Interviewer: The target is a TfoX/Sxy family protein from Gammaproteobacteria: MKLRDMKGLGPKTEQQLMAIGIQSPEDLKRIGAVPVFLQLQRTRGTAVSLNFLYALVGAIENKSWQEIAKTEKSRLIQELEGYKEFANHNQDGDSHFTW

The starting antibody Fv is: VH: QVQLVQSGAEVKKPGSSVKVSCKASGGSLINSLIGWVRQAPGQGLEWVGSVVPIDGKTNYARKFQGRVTITADKSSNIAYMELTSLRFEDTAVYYCARGEITSAAPLPLFSNNEIDVWGQGTTVTVSS VL: QSALTQPPSASGSPGQSVTISCTGTYNVFSSYNGISWYQQHAGKVPKLMIFEVSKRPSGVPDRFSGSKSGNTASLTVSGLQAEDEADYYCSSFFIIFLFFVFGGGTKLTVL

Predicted starting complex, target first:
């Protein structure tokens, strides 16, 4: 099964994921949607839509991004803030991680 | 199977430096991420820093930033951790540990999301 | 302060089950499955017991199991044996930060 075959993903999303080193559905599941989303934002240097995060979660859970947005938005926002706080407390200096 | 063999125990005075080596055998560092972890007597495991030998990328724990340098020599298959300005609280066993990666850039990905090999540890004692 | 919180100790009698928890100080486990458990006997190097939440490396008995619920991972040791007495660490390698995070460790005593 390829990334593009996951629910809500297509060839363009697959290409974006492969460009940051995510090569399979197993990679996406192992890393998790939120870390992958944050790496995409860091790589592009611009904001990536939250709808894209919902699509990644939906692909893992086999649900539409609209359902994820409706039922999981608050949890996902808290998780995004958790990663930002974790980065701020645990890394300084020459880390290339920016949000 | 990859094995990691570390340099021998060291006794150092406060203010000095130590450089611990970690030699890989049975495989190459090319497909590895090497982490350095220490354990003070009676304490838990504490991450010091990591290196991806193929491109030399490093990251260090905030606590050690400015005092630690981690390097890797792919040709000799040896990774190094150097800690400077030693203090009594730097007394610990220092481990190197390895995870196999499938890609180093832009982000290293573990083959099975695990650190699978640990060196035997190097005891560093800081004493006056 | 560790980013992963574990109870400092746990205990059980031979044959019983014991569960050790690991909770992120920050909410980072909900979507991330790169969670491992290490066993360390006194004076020995750490040994990987569980990776990716619930997977066992070859040679680790199936009485060691792992799970995750929300921001909390758990290690369960069933059929407790004397040799299971050790320190247990949860750990995660956060790939976007290139480093390990270790819990403070749990000393498991077999009564």

Where is the site?

Designer: It is mostly helical, spanning Ala19 to Thr43 and Gln78 to Asp92, plus Phe97. Target residues have no prefix, H: and L: mark the antibody's heavy and light chains, and numbering is sequential along each chain. All structures and binding effects here are predictions from computer models, not measurements.

Interviewer: What happens with tyrosine in place of L:Gly34, in CDR-L1?

Designer: The starting design has no reliable pose, so the glycine has no contacts to describe. The mutant is a predicted gain and becomes the incumbent, the best design so far. The tyrosine lies against Arg30 and hydrogen-bonds to it, probably supplying an anchor that glycine cannot.

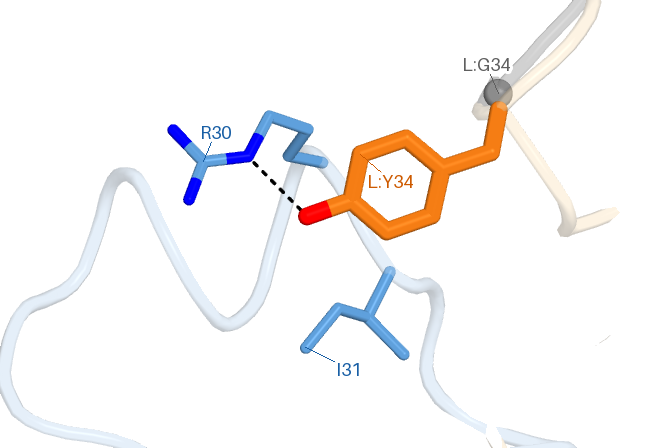
Tyrosine in place of L:Gly34 near Arg30 and Ile31, with the old residue gray, the new orange and the target's residues blue. Throughout, dashed lines are the polar contacts of just the one model drawn; the text counts only contacts that most of the models share.

Interviewer: And histidine in place of H:Phe110, in CDR-H3?

Designer: The phenylalanine hydrogen-bonds to Arg30 through its backbone. The replacement is predicted to destabilize the complex greatly, leaving no dependable pose. Histidine has the same backbone, so that contact doesn't explain the loss.

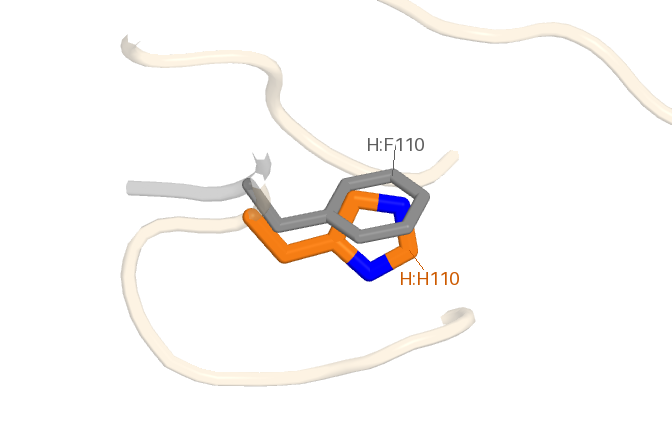
Histidine in place of H:Phe110, with no target residue close enough to draw.

Interviewer: What about isoleucine in place of L:Val28?

Designer: This CDR-L1 valine rests on Tyr83 and Phe86, with a backbone hydrogen bond to Tyr83. The result is a predicted loss. Isoleucine keeps the Tyr83 contacts but trades Phe86 for Gly82, while L:Ile96 reaches Gln39. The extra carbon may spoil a snug fit.

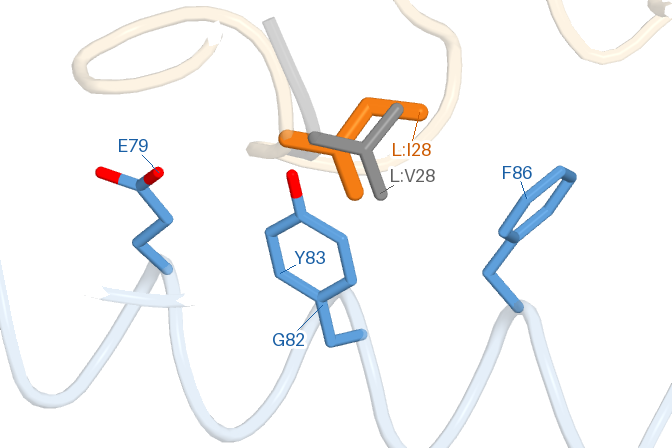
Isoleucine in place of L:Val28, beside Gly82, Tyr83 and Phe86.

Interviewer: In CDR-L3, how does glutamate in place of L:Ile96 fare?

Designer: The isoleucine touches Pro35 and Leu38, and its backbone bonds to Arg42. The prediction is essentially unchanged, so the incumbent stays. Glutamate keeps Pro35 and Arg42 but loses Leu38. CDR-H3 gains contacts with Ile20, Ile22 and Val36, while CDR-L1 gives up some with Tyr83 and Arg30, and these shifts may cancel.

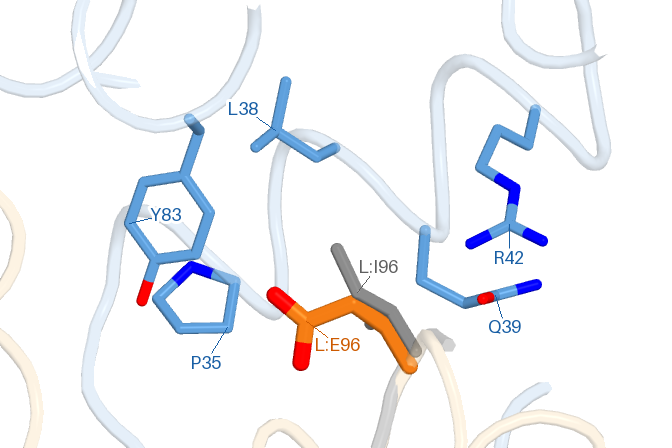
Glutamate in place of L:Ile96, near Pro35, Leu38 and Arg42.

Interviewer: Next door, methionine in place of L:Phe97?

Designer: That ring nestles among Tyr83, Phe86, Ala87 and the target's own Phe97. A large predicted loss follows, and the pose becomes uncertain. A flexible chain is probably a poor substitute for a flat ring among aromatic neighbors.

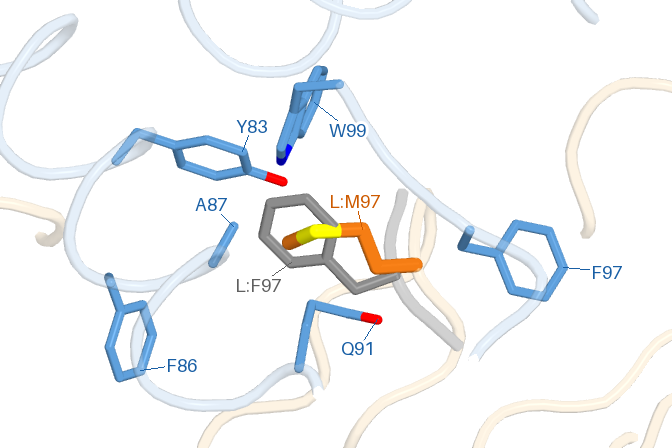
Methionine in place of L:Phe97, with the target's Tyr83, Phe86, Ala87 and Phe97.

Interviewer: What does glycine in place of H:Phe110 do?

Designer: It removes the side chain from the residue whose backbone bonds to Arg30. This is predicted to destabilize the complex severely, with no trustworthy pose. Given the histidine result, I suspect phenylalanine supports the loop's shape, though the contacts don't show that.

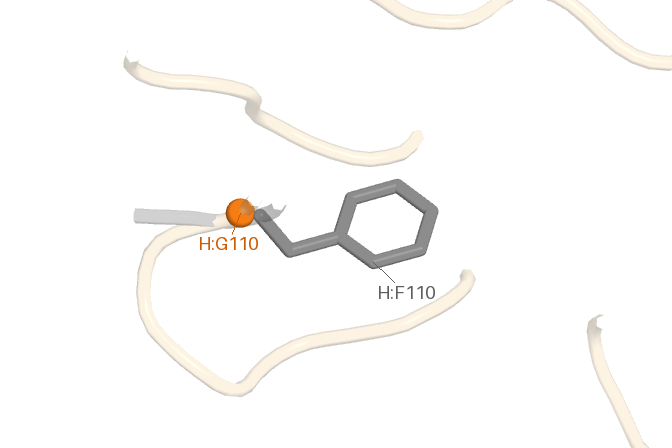
Glycine in place of H:Phe110, with no target residue near enough to appear.

Interviewer: And leucine in place of L:Phe97?

Designer: This again replaces the ring in the aromatic cluster, and it gives a predicted loss. Leucine touches only Ala87. Hydrogen bonds from L:Val28 to Tyr83 and from L:Asn33 to Arg30 also disappear. Hydrophobicity alone seems insufficient here.

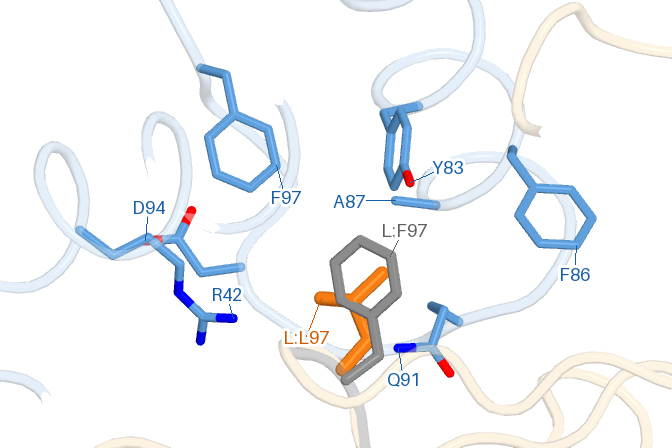
Leucine in place of L:Phe97, near Tyr83, Phe86 and Ala87.

Interviewer: Back in CDR-H3, phenylalanine in place of H:Leu107?

Designer: The leucine leans on Gln39. The mutant suffers a large predicted loss and has no convincing pose. The rigid ring may not fit the space leucine occupies.

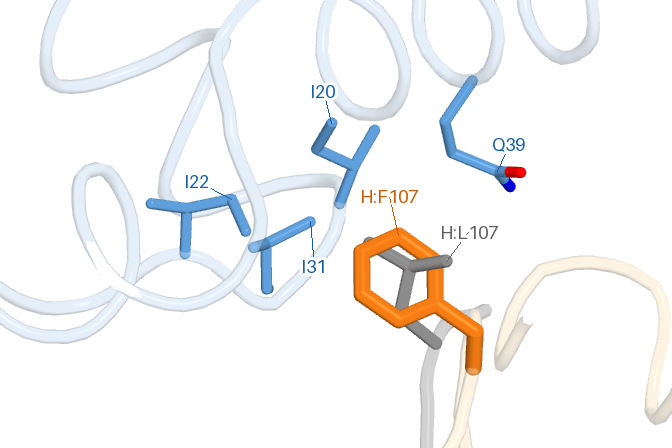
Phenylalanine in place of H:Leu107, near Ile20, Ile22, Ile31 and Gln39.

Interviewer: How about isoleucine in place of H:Pro106?

Designer: The proline contacts Ile20. This replacement is predicted to stabilize the complex, and it joins L:Tyr34 in the new incumbent. Isoleucine reaches both Ile20 and Gln39. H:Leu107 gains a backbone-to-backbone hydrogen bond with Ile20 and H:Leu109 meets Ile22, although H:Arg62 loses its bond to the Asn88 backbone. Removing proline's constraint may let the loop settle against this hydrophobic patch.

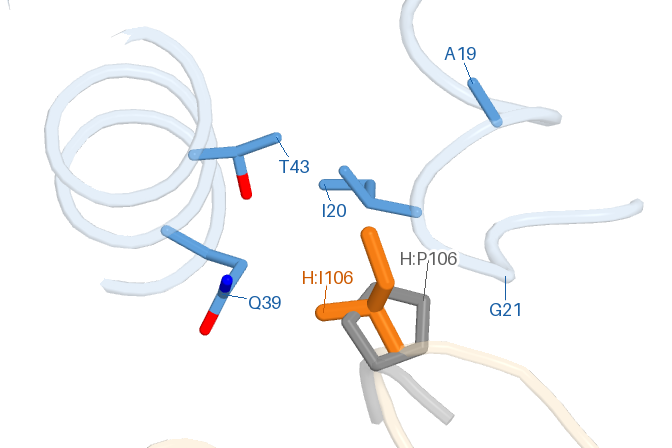
Isoleucine in place of H:Pro106, beside Ile20 and Gln39.

Interviewer: What about tryptophan in place of L:Ser31?

Designer: This CDR-L1 serine hydrogen-bonds to Glu79. The predicted loss is large, and no pose is well supported. Tryptophan is probably too bulky for a spot that suits a small hydrogen-bond donor.

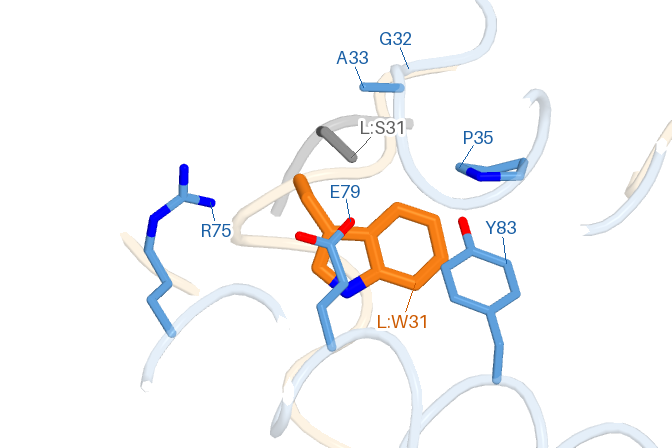
Tryptophan in place of L:Ser31, laid onto the earlier design's pose near Pro35, Glu79 and Tyr83.

Interviewer: And isoleucine in place of H:Leu107?

Designer: The leucine now has its backbone bond with Ile20 as well as its contact with Gln39. Its isomer is predicted to destabilize the complex sharply. Yet isoleucine keeps both interactions and adds packing against Ile20, so the contacts don't account for it. Branching nearer the backbone might strain the loop.

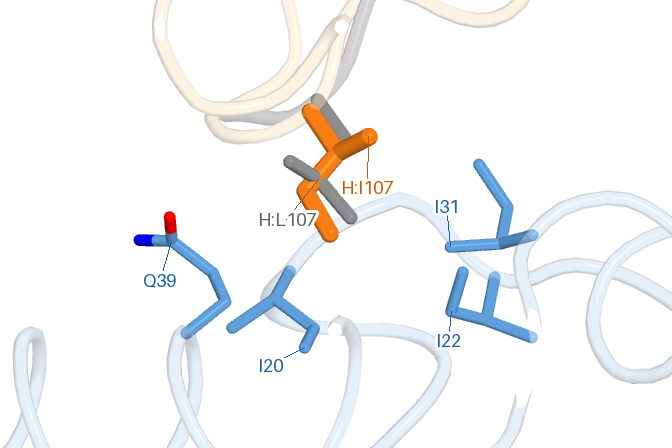
Isoleucine in place of H:Leu107, with Ile20, Ile22 and Gln39.

Interviewer: Serine in place of H:Leu107?

Designer: Starting from the same Ile20 and Gln39 contacts, this gives a large predicted loss. Serine hydrogen-bonds to Gln39 and the Ile20 backbone, and H:Arg62 regains Asn88. But H:Leu109 comes away from Ile22, L:Ile95 from Ile31 and L:Phe97 from Phe86. The polar bonds apparently cannot repay the lost packing.

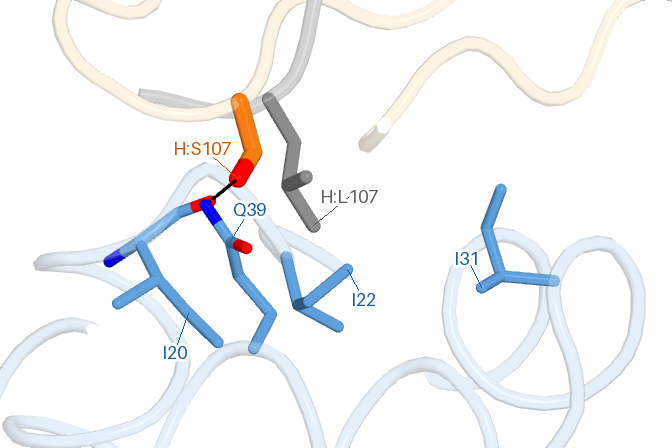
Serine in place of H:Leu107, beside Ile20 and Gln39.

Interviewer: How does asparagine in place of L:Ser31 compare?

Designer: Serine's partner is Glu79, and the replacement is a predicted loss. Asparagine keeps that hydrogen bond. Elsewhere, H:Arg62 recovers Asn88 and L:Lys55 moves away from the like charge of Arg30, but H:Gln65 leaves Asp92 and L:Phe97 leaves Trp99. With such mixed changes the cause is unclear, though both larger residues tried here fare worse than serine.

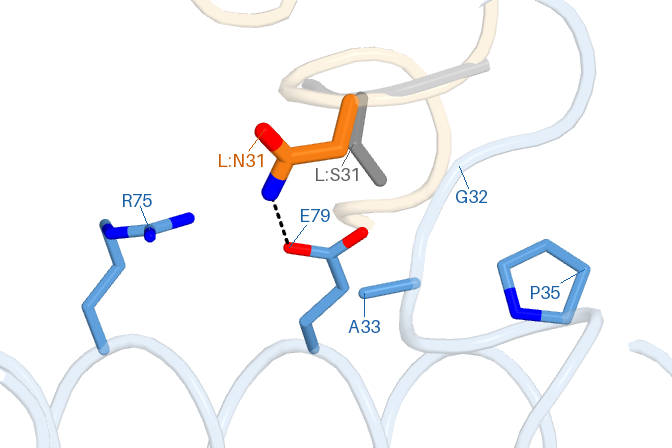
Asparagine in place of L:Ser31, near Arg75 and Glu79.

Interviewer: What of threonine in place of L:Ile96?

Designer: In this incumbent, the isoleucine touches Pro35 and bonds to Arg42 through its backbone. Threonine is predicted to destabilize the complex greatly, and the pose is no longer dependable. Polarity alone is an unlikely cause, since glutamate is tolerated in the earlier incumbent. Threonine may be too short.

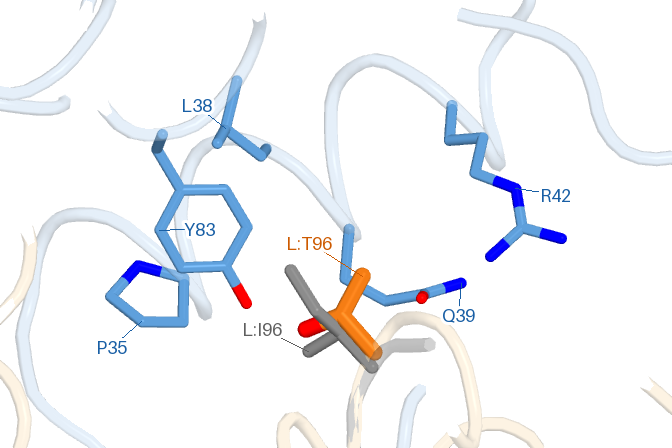
Threonine in place of L:Ile96, near Pro35, Leu38 and Arg42.

Interviewer: And tyrosine in place of L:Ile96?

Designer: The same Pro35 and Arg42 contacts are at stake. It is another large predicted loss without a credible pose. Together, the replacements suggest room for a medium-sized side chain but not a large ring.

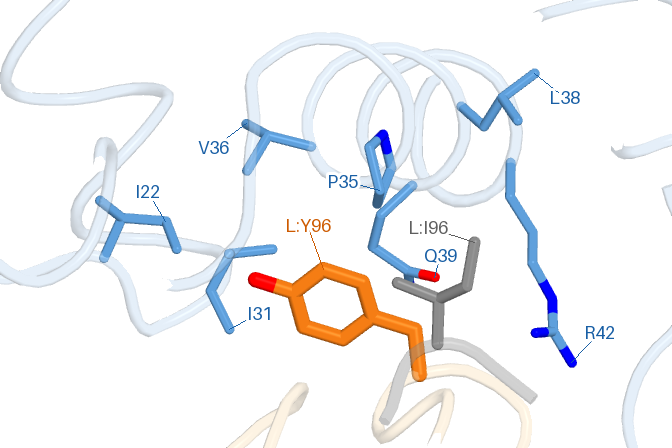
Tyrosine in place of L:Ile96, with Pro35, Leu38, Gln39 and Arg42.

Interviewer: What about glutamate in place of H:Leu107?

Designer: That puts a charge where leucine meets Ile20 and Gln39. The mutant shows a heavy predicted loss and no settled pose. A carboxylate is probably costly beside this hydrophobic patch. Since phenylalanine and isoleucine also lose, leucine's exact shape seems to matter too.

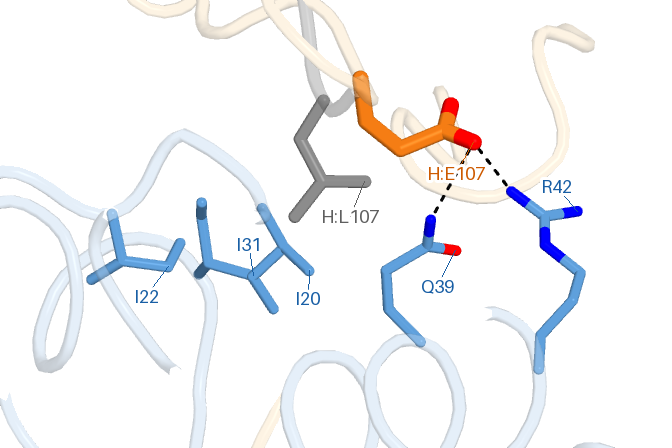
Glutamate in place of H:Leu107, near Ile20, Ile22, Gln39 and Arg42.

Interviewer: Tryptophan in place of L:Val28?

Designer: Valine sits against Tyr83 and Phe86, its backbone bonded to Tyr83. The replacement is predicted to destabilize the complex severely, leaving the pose unresolved. As with isoleucine, the likely problem is limited room.

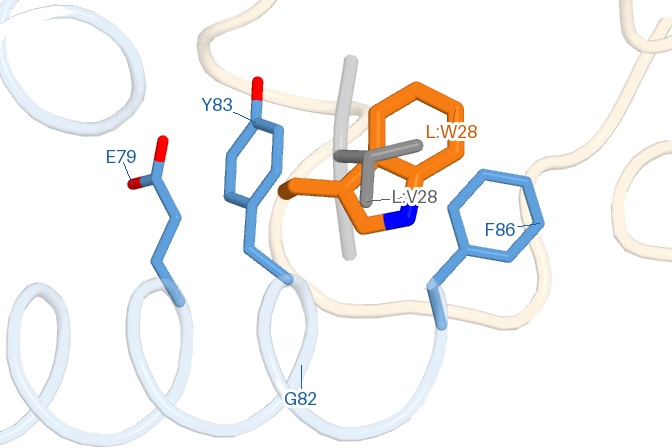
Tryptophan in place of L:Val28, beside Gly82, Tyr83 and Phe86.

Interviewer: And valine in place of L:Ile95?

Designer: This CDR-L3 isoleucine presses against Ile31. The mutant is a predicted gain and becomes the incumbent. Valine only grazes Ile31, and H:Arg62 recovers its bond to the Asn88 backbone. Trimming the side chain may ease the fit elsewhere, but the local contact doesn't explain the gain.

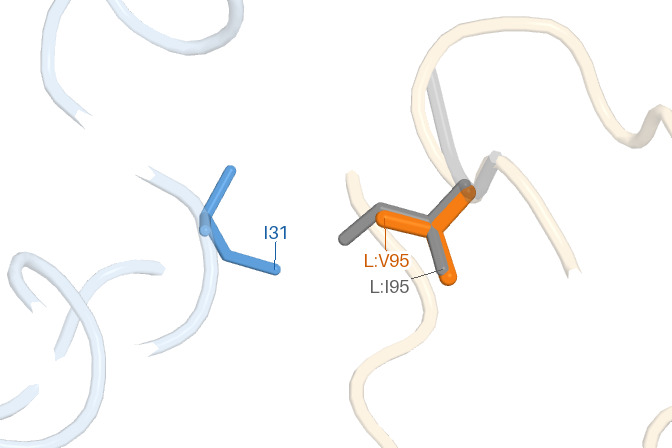
Valine in place of L:Ile95, next to Ile31.

Interviewer: Which design comes out best overall?

Designer: The one carrying L:Tyr34, H:Ile106 and L:Val95. It has a confidently modelled interface and a large predicted gain over the start.

Its sequence is: VH: QVQLVQSGAEVKKPGSSVKVSCKASGGSLINSLIGWVRQAPGQGLEWVGSVVPIDGKTNYARKFQGRVTITADKSSNIAYMELTSLRFEDTAVYYCARGEITSAAILPLFSNNEIDVWGQGTTVTVSS VL: QSALTQPPSASGSPGQSVTISCTGTYNVFSSYNYISWYQQHAGKVPKLMIFEVSKRPSGVPDRFSGSKSGNTASLTVSGLQAEDEADYYCSSFFVIFLFFVFGGGTKLTVL

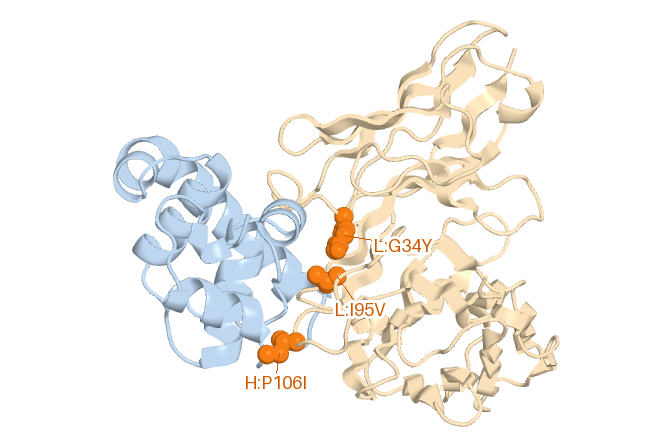
The whole final complex, with the target pale blue, the binder pale orange and the side chains that differ from the start as orange spheres.

Interviewer: So what does this target want from a binder?

Designer: The predictions favor covering two hydrophobic patches. The one around Ile20, Ile22, Ile31 and neighboring Gln39 takes aliphatic side chains: H:Ile106, H:Leu109 and especially H:Leu107, whose backbone also bonds with Ile20. The one around Tyr83 and Phe86 favors an aromatic ring at L:Phe97 and a compact L:Val28. L:Tyr26, L:Phe94 and L:Phe99 lie there too, though they are untested.

Arg30 is met by L:Tyr34, the L:Asn33 backbone and a salt bridge from L:Glu52, while Glu79 favors the small donor L:Ser31. The models also prefer a medium-sized residue such as L:Ile96 beside Pro35, the smaller L:Val95 near Ile31, and keeping H:Phe110. They disfavor enlarging L:Val28 or L:Ser31, removing the ring of L:Phe97, and exchanging H:Leu107 for a polar, aromatic or differently branched residue.